Mutations in a nanobody directed at a pyridoxamine 5'-phosphate oxidase domain protein

The target is a bacterial pyridoxamine 5'-phosphate oxidase N-terminal domain-containing protein: MTLDPQVDHRLRTEQNLWLATVRPNGTPHLVAIWFVWVAEKIYLCTGGDSVKVRNLTQNPQVSLALEDGTRPIVIEGLARPIDHPPAAVVDEFQRKYAWNIAGDDTYTQVIEIEPKRIRA

The starting nanobody, numbered sequentially rather than by an antibody scheme, is: QVQLQESGGGLVMTGGSLRLSCAVSGRTPSNYPIAWFRQAPGKEREFVSGMVWINGTTYSADSVKDRFTISRDKTKNTVYLQMNSLKPEDTAVYYCAADFDRIGPVSLDPEDYNYWGQGTQVTVSS

The two are predicted to dock like this:
Amino acid sequence: MTLDPQVDHRLRTEQNLWLATVRPNGTPHLVAIWFVWVAEKIYLCTGGDSVKVRNLTQNPQVSLALEDGTRPIVIEGLARPIDHPPAAVVDEFQRKYAWNIAGDDTYTQVIEIEPKRIRA
Amino acid sequence: QVQLQESGGGLVMTGGSLRLSCAVSGRTPSNYPIAWFRQAPGKEREFVSGMVWINGTTYSADSVKDRFTISRDKTKNTVYLQMNSLKPEDTAVYYCAADFDRIGPVSLDPEDYNYWGQGTQVTVSS
């Protein structure tokens, strides 16, 4: 099914996403993050030696939401670390945040999130 | 290990200026949001101003946004808080804080920051 163009537009343009993860002890964690939407996947960056990277490896299930609860977009998906983000992902971080994740400095870890369900 | 060290605090008259510094060691600062918080006696720590180091995006609390400016020097791995037009209500211990696990917007919540400096006292007298 083709994604609603308005949903695609909001994922390309809105600056922040709330990310819910599960800690090793089973408790929830919720944090605002920067993200890009490329080829129907979500990409974000985090510290490479971070506890969050280890937590996502142990439990890859995540929930995501855009900020406007009156026009909700909620995504459930699976997260995994990747070493070599596609060029389109690098380009989209540059476009959206003026940030060259490949060349500006040591960025640490790109996390790829494959959506299982998008509710809008 | 990551360490944050504030400096530049002191006593200043109302209307004066100070520049605080936060030197970051042990990790490159390019991967994290960094912020200044302050704590007046008997109060909770409150957000003052923050930035995402990588692209220089900043956000300041409404009470200081016209008077305080956050900036960085990449060659010194140092963040600055320029405080102008100081008022007695700006009196507090000022803390530098960073979250090296998340790359995202500046957070206003002190609990989102996992590294903290020891603080530097700013006192604004009438």

All structures and changes in binding described here are computed predictions, not measurements.

The first step is R102E, in the nanobody's CDR3; relative to the starting design, predicted binding deteriorates. The arginine lies against target V31 and hydrogen-bonds to the backbone of target A32, whereas the mutant cannot be placed reliably on the target. A glutamate side chain cannot donate such a bond, and its charge may sit poorly beside a valine. The starting design remains the running best.

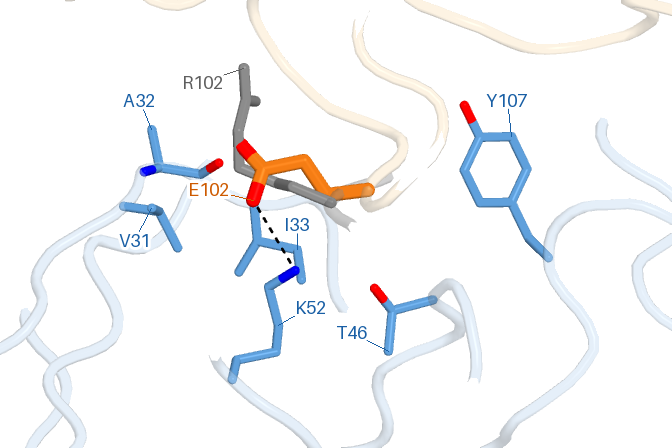
R102E is shown with the old side chain in gray, the new one in orange, and target residues including V31, A32 and K52 in blue. Dashes in these pictures mark polar contacts in a single prediction; the text counts only contacts that most of the models share.

For binding to the target, I54V combined with R102E is predicted to be harmful. The original I54, in CDR2, rests on target W99, but the variant's contacts are uncertain. Since R102E is unfavorable alone, this step says little about the valine, and neither mutation is kept.

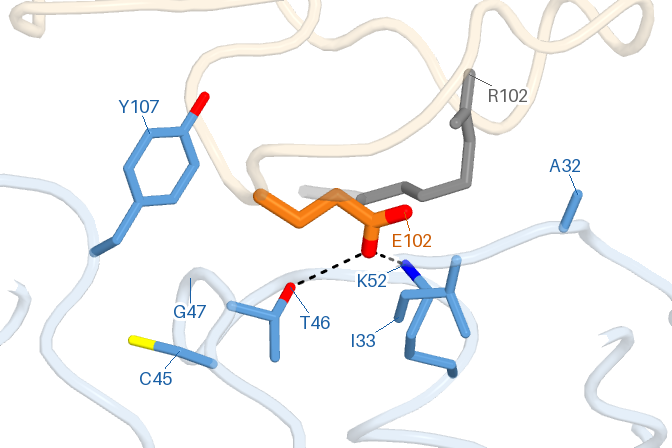
R102E is shown among target A32, I33, T46, K52 and Y107.

In the variant carrying I103F and G104W, the modelled interaction with the target is weakened. Binder I103 pairs its backbone with that of target W34 and nestles against C45, T46 and W99, while binder G104 grazes target I33 and W34. No dependable arrangement emerges with the aromatic replacements. Crowding is plausible, although either could be responsible, and both are discarded.

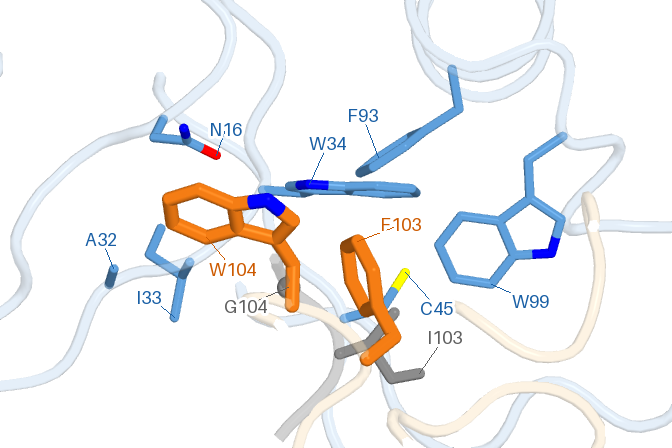
I103F and G104W are overlaid on the earlier pose, near target I33, W34, C45 and W99.

The next step is S30G, in CDR1; relative to the running best, computed binding deteriorates. The serine hydrogen-bonds to target D105, and the mutant's position on the target is uncertain. Glycine lacks the hydroxyl and may also loosen the loop, so either effect could contribute. The serine stays.

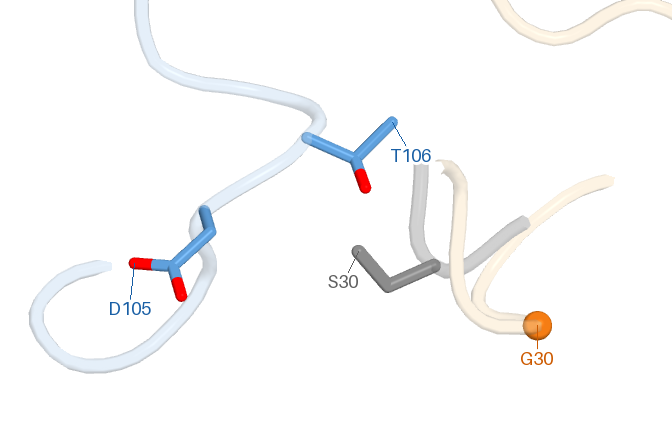
S30G is shown beside target D105 and T106.

For binding to the target, N55M in CDR2 is predicted to be beneficial. The asparagine only brushes target W34 and Y97, whereas methionine settles against W34, probably because a flexible, nonpolar chain suits the indole ring. Elsewhere, binder R27 gains contact with target D105 and T106, and binder T28 hydrogen-bonds to D105, while CDR3 gives up a hydrogen bond to T46 and some packing with C45 and I33. N55M is carried forward.

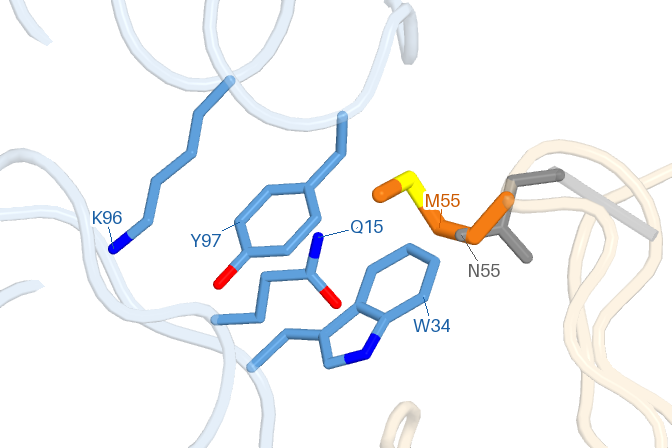
N55M is shown near target W34, K96 and Y97, with the old binder overlaid on the new pose.

In the R102T variant, the predicted interaction is strengthened. Threonine keeps the contacts with target V31 and I33 that arginine makes in the running best, and exchanges hydrogen bonds to A32 and Y107 for packing and a hydrogen bond with K52. The backbone of binder D101 also gains bonds to target T46 and K52. A small, neutral side chain plausibly suits a site bordered by both nonpolar residues and a lysine better than either charged residue does. R102T joins the running best.

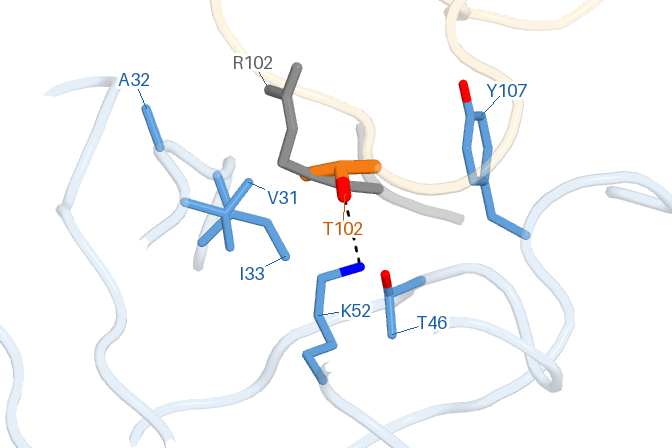
R102T is shown among target V31, A32, I33 and K52.

With P110E, further along CDR3, predicted binding persists essentially unchanged relative to the running best. Neither proline nor glutamate makes a lasting contact with the target, which is consistent with a position outside the interface. The proline is retained.

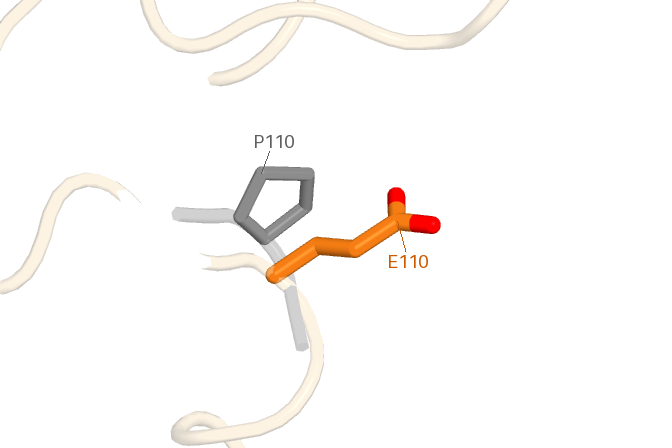
P110E is shown with no target residue near enough to be drawn.

For binding to the target, I54D together with P105I is computed to be very harmful. Binder I54 now only skims target A98, while binder P105 sits against N16 and A32; the variant has no reliable placement. Aspartate brings charge toward a largely nonpolar patch, and isoleucine removes a ring that may shape CDR3. The effects cannot be separated, and both mutations are dropped.

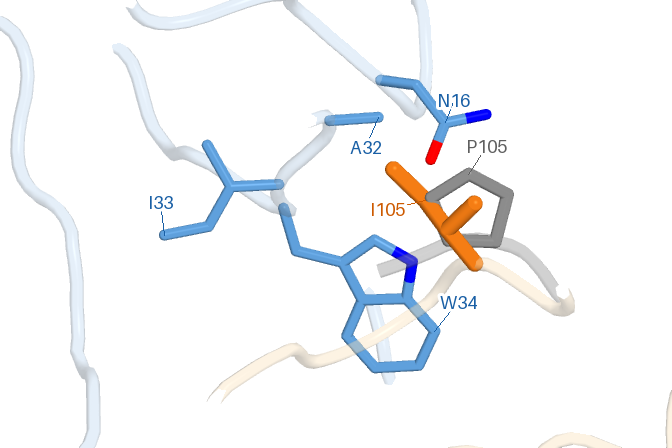
P105I is overlaid on the earlier pose, beside target N16, A32, I33 and W34.

In the variant carrying P29T and I54V, the modelled interaction is strengthened. Binder P29 has no persistent partner, but threonine lies against target D104, hydrogen-bonds to it, and reaches D105 through a backbone hydrogen bond. Valine rests on target W34 and A98, where isoleucine made only glancing contact with A98. Binder T28 adds a backbone bond to D105, while binder S30 loses a bond it had formed with D104. Either mutation could account for the gain, and both are carried forward.

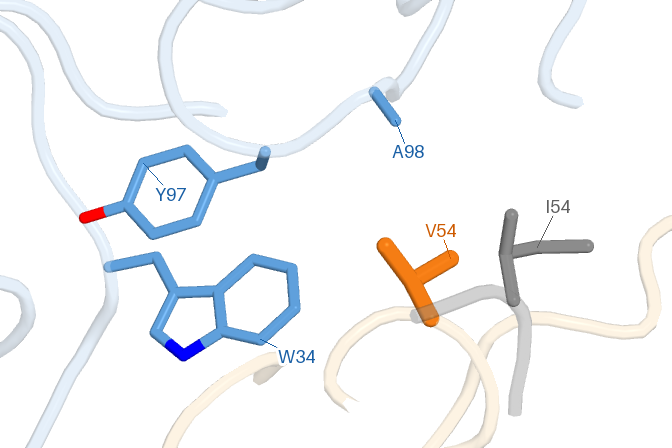
I54V is shown beside target W34, Y97 and A98.

The next step is G104S; relative to the running best, predicted binding deteriorates sharply. This CDR3 glycine lightly touches target N16, A32, I33 and W34, and the serine variant cannot be positioned with confidence. There may be no room for even a small side chain, or the loop may need backbone angles that favor glycine. G104 is kept.

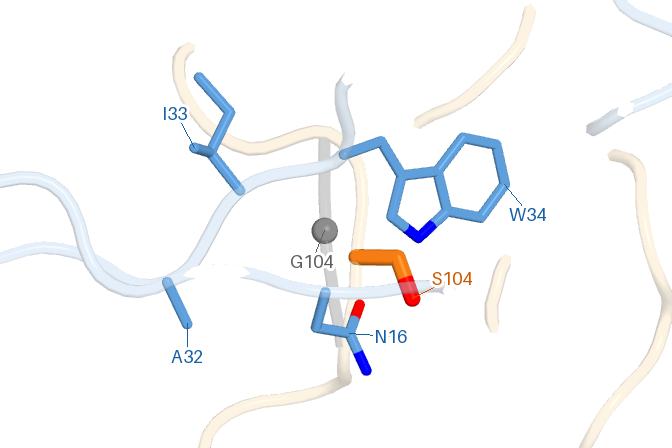
G104S is overlaid on the earlier pose, among target N16, A32, I33 and W34.

For binding to the target, D101W in CDR3 is expected to be largely inconsequential. Both residues use their backbone to hydrogen-bond with target T46, G47 and K52, and both lean on S50; tryptophan adds contact with D49. Reliance on the main chain probably explains why such different side chains fare alike. The running best keeps its aspartate.

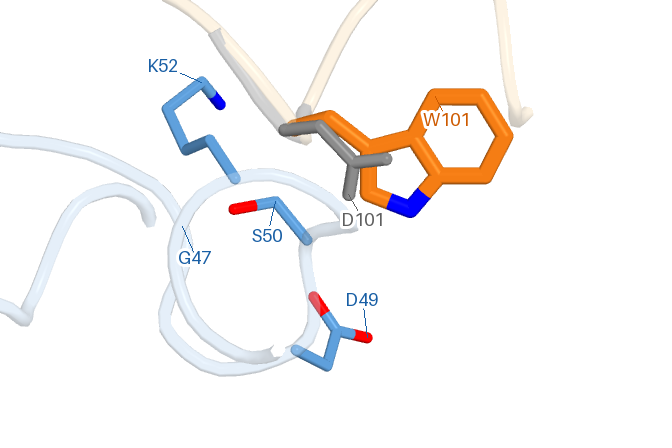
D101W is shown beside target G47, D49, S50 and K52.

In the P33T variant, the computed interaction is greatly weakened. This CDR1 proline makes only marginal contact with target Y107, and threonine makes no stable contact. Binder R27 shifts from target D105 and T106 to Y107, and binder I103 gains contact with C45. The local contacts do not explain so large a loss, though the shift suggests that proline holds CDR1 in shape. The mutation is not adopted.

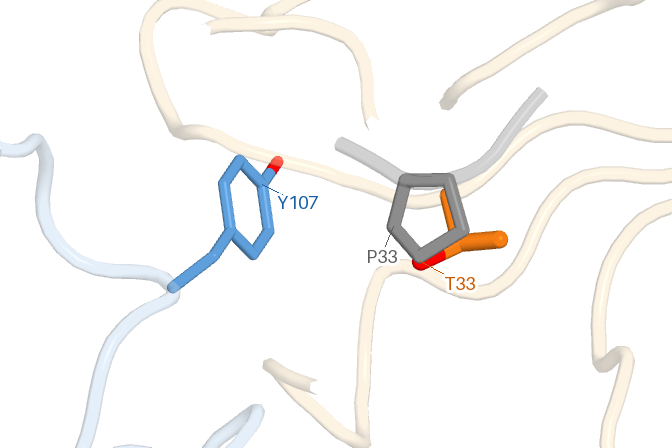
P33T is shown beside target Y107.

With D99I, in CDR3, predicted binding deteriorates severely relative to the running best. Binder D99 hydrogen-bonds to target Y107 through its backbone, and the mutant yields no trustworthy complex. Isoleucine could in principle make the same bond, so the aspartate side chain may instead matter for the loop's conformation. D99 remains.

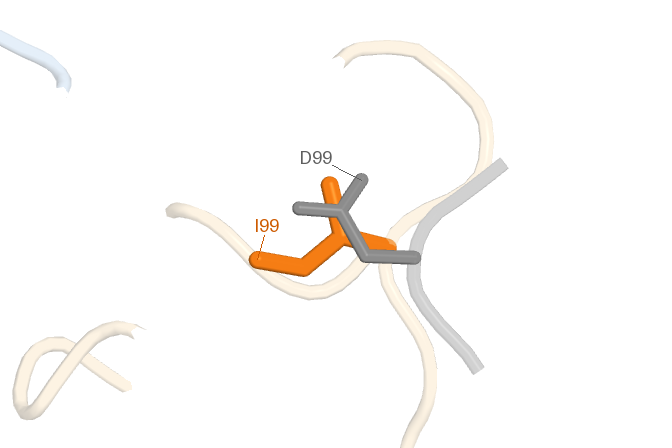
D99I is shown with no target residue within drawing distance.

For binding to the target, Y32G in CDR1 is predicted to be beneficial. The tyrosine lies against target Y107, which glycine scarcely reaches. Binder V54 gains contact with target W99, while binder T29 loses its backbone bond to D105. These contacts do not clearly explain the gain, although removing a bulky ring may let the loops settle more favorably. Y32G enters the running best.

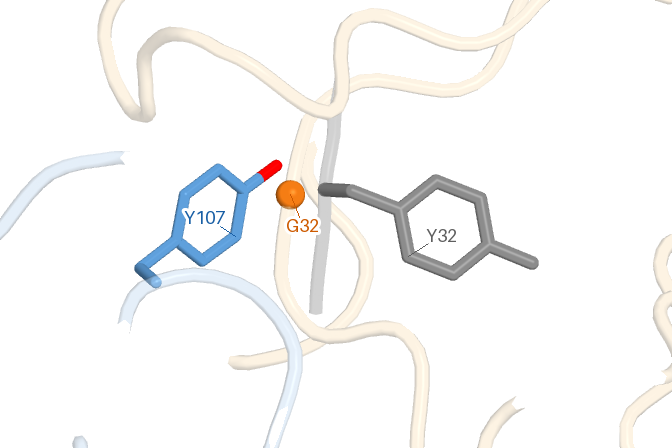
Y32G is shown beside target Y107.

In the variant carrying R27T and F100Q, the modelled interaction is approximately preserved. In CDR1, arginine's packing against target D105 and T106 and its hydrogen bond to T106 give way to a threonine hydrogen bond with D105. In CDR3, glutamine contacts T106 as phenylalanine does. Both positions appear tolerant, although opposing effects could cancel, and neither mutation is kept.

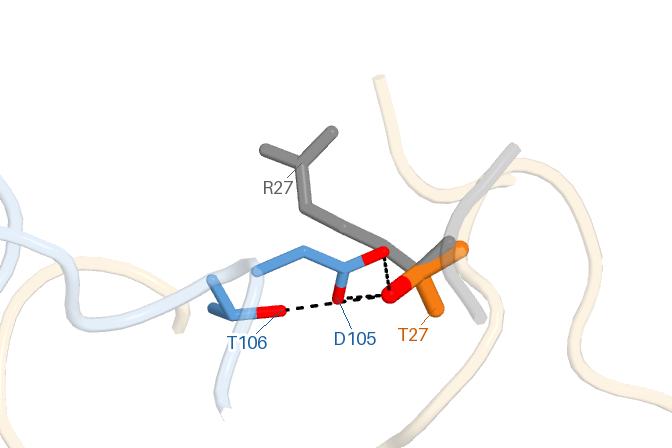
R27T is shown beside target D105 and T106.

The best design overall carries P29T, Y32G, I54V, N55M and R102T, has a confidently modelled interface, and is predicted to bind far better than the start: QVQLQESGGGLVMTGGSLRLSCAVSGRTTSNGPIAWFRQAPGKEREFVSGMVWVMGTTYSADSVKDRFTISRDKTKNTVYLQMNSLKPEDTAVYYCAADFDTIGPVSLDPEDYNYWGQGTQVTVSS

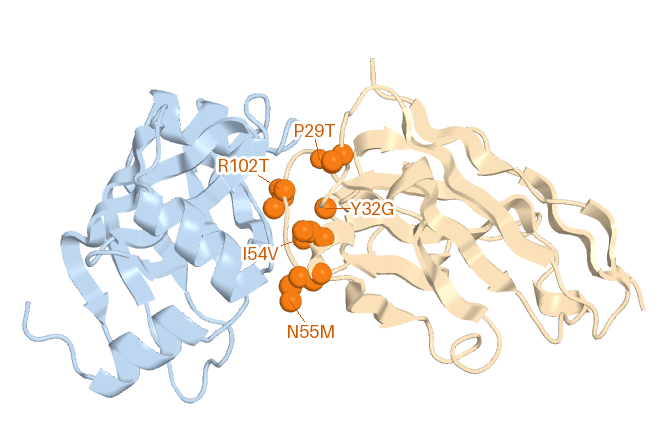
The whole final complex is shown with the target in pale blue, the binder in pale orange, and the side chains that differ from the start as orange spheres.

The predictions favor a binder whose CDR3 engages this target through its main chain, with binder D99 bonding to target Y107, D101 to target T46, G47 and K52, and I103 to target W34. Position 101 accepts aspartate or tryptophan, while 102 does best with a small, neutral, hydrogen-bonding threonine between target V31, I33 and K52. Binder I103 supplies nonpolar contact with target W34, W99 and Y107, and binder P105 with N16 and A32. In CDR2, the favored side chains are nonpolar, with V52, V54 and M55 covering the target's aromatic W34, Y97 and W99. In CDR1 they are polar, with R27, T28 and N31 hydrogen-bonding to the target's loop from D104 to T106.

The predictions also favor keeping binder P33, D99 and G104, which seem to matter for shape or fit, along with S30, and they prefer glycine to tyrosine at binder position 32. They argue against glutamate at 102 and, on the evidence of paired mutations only, against aromatic bulk at 103 and 104 or aspartate at 54 combined with isoleucine at 105.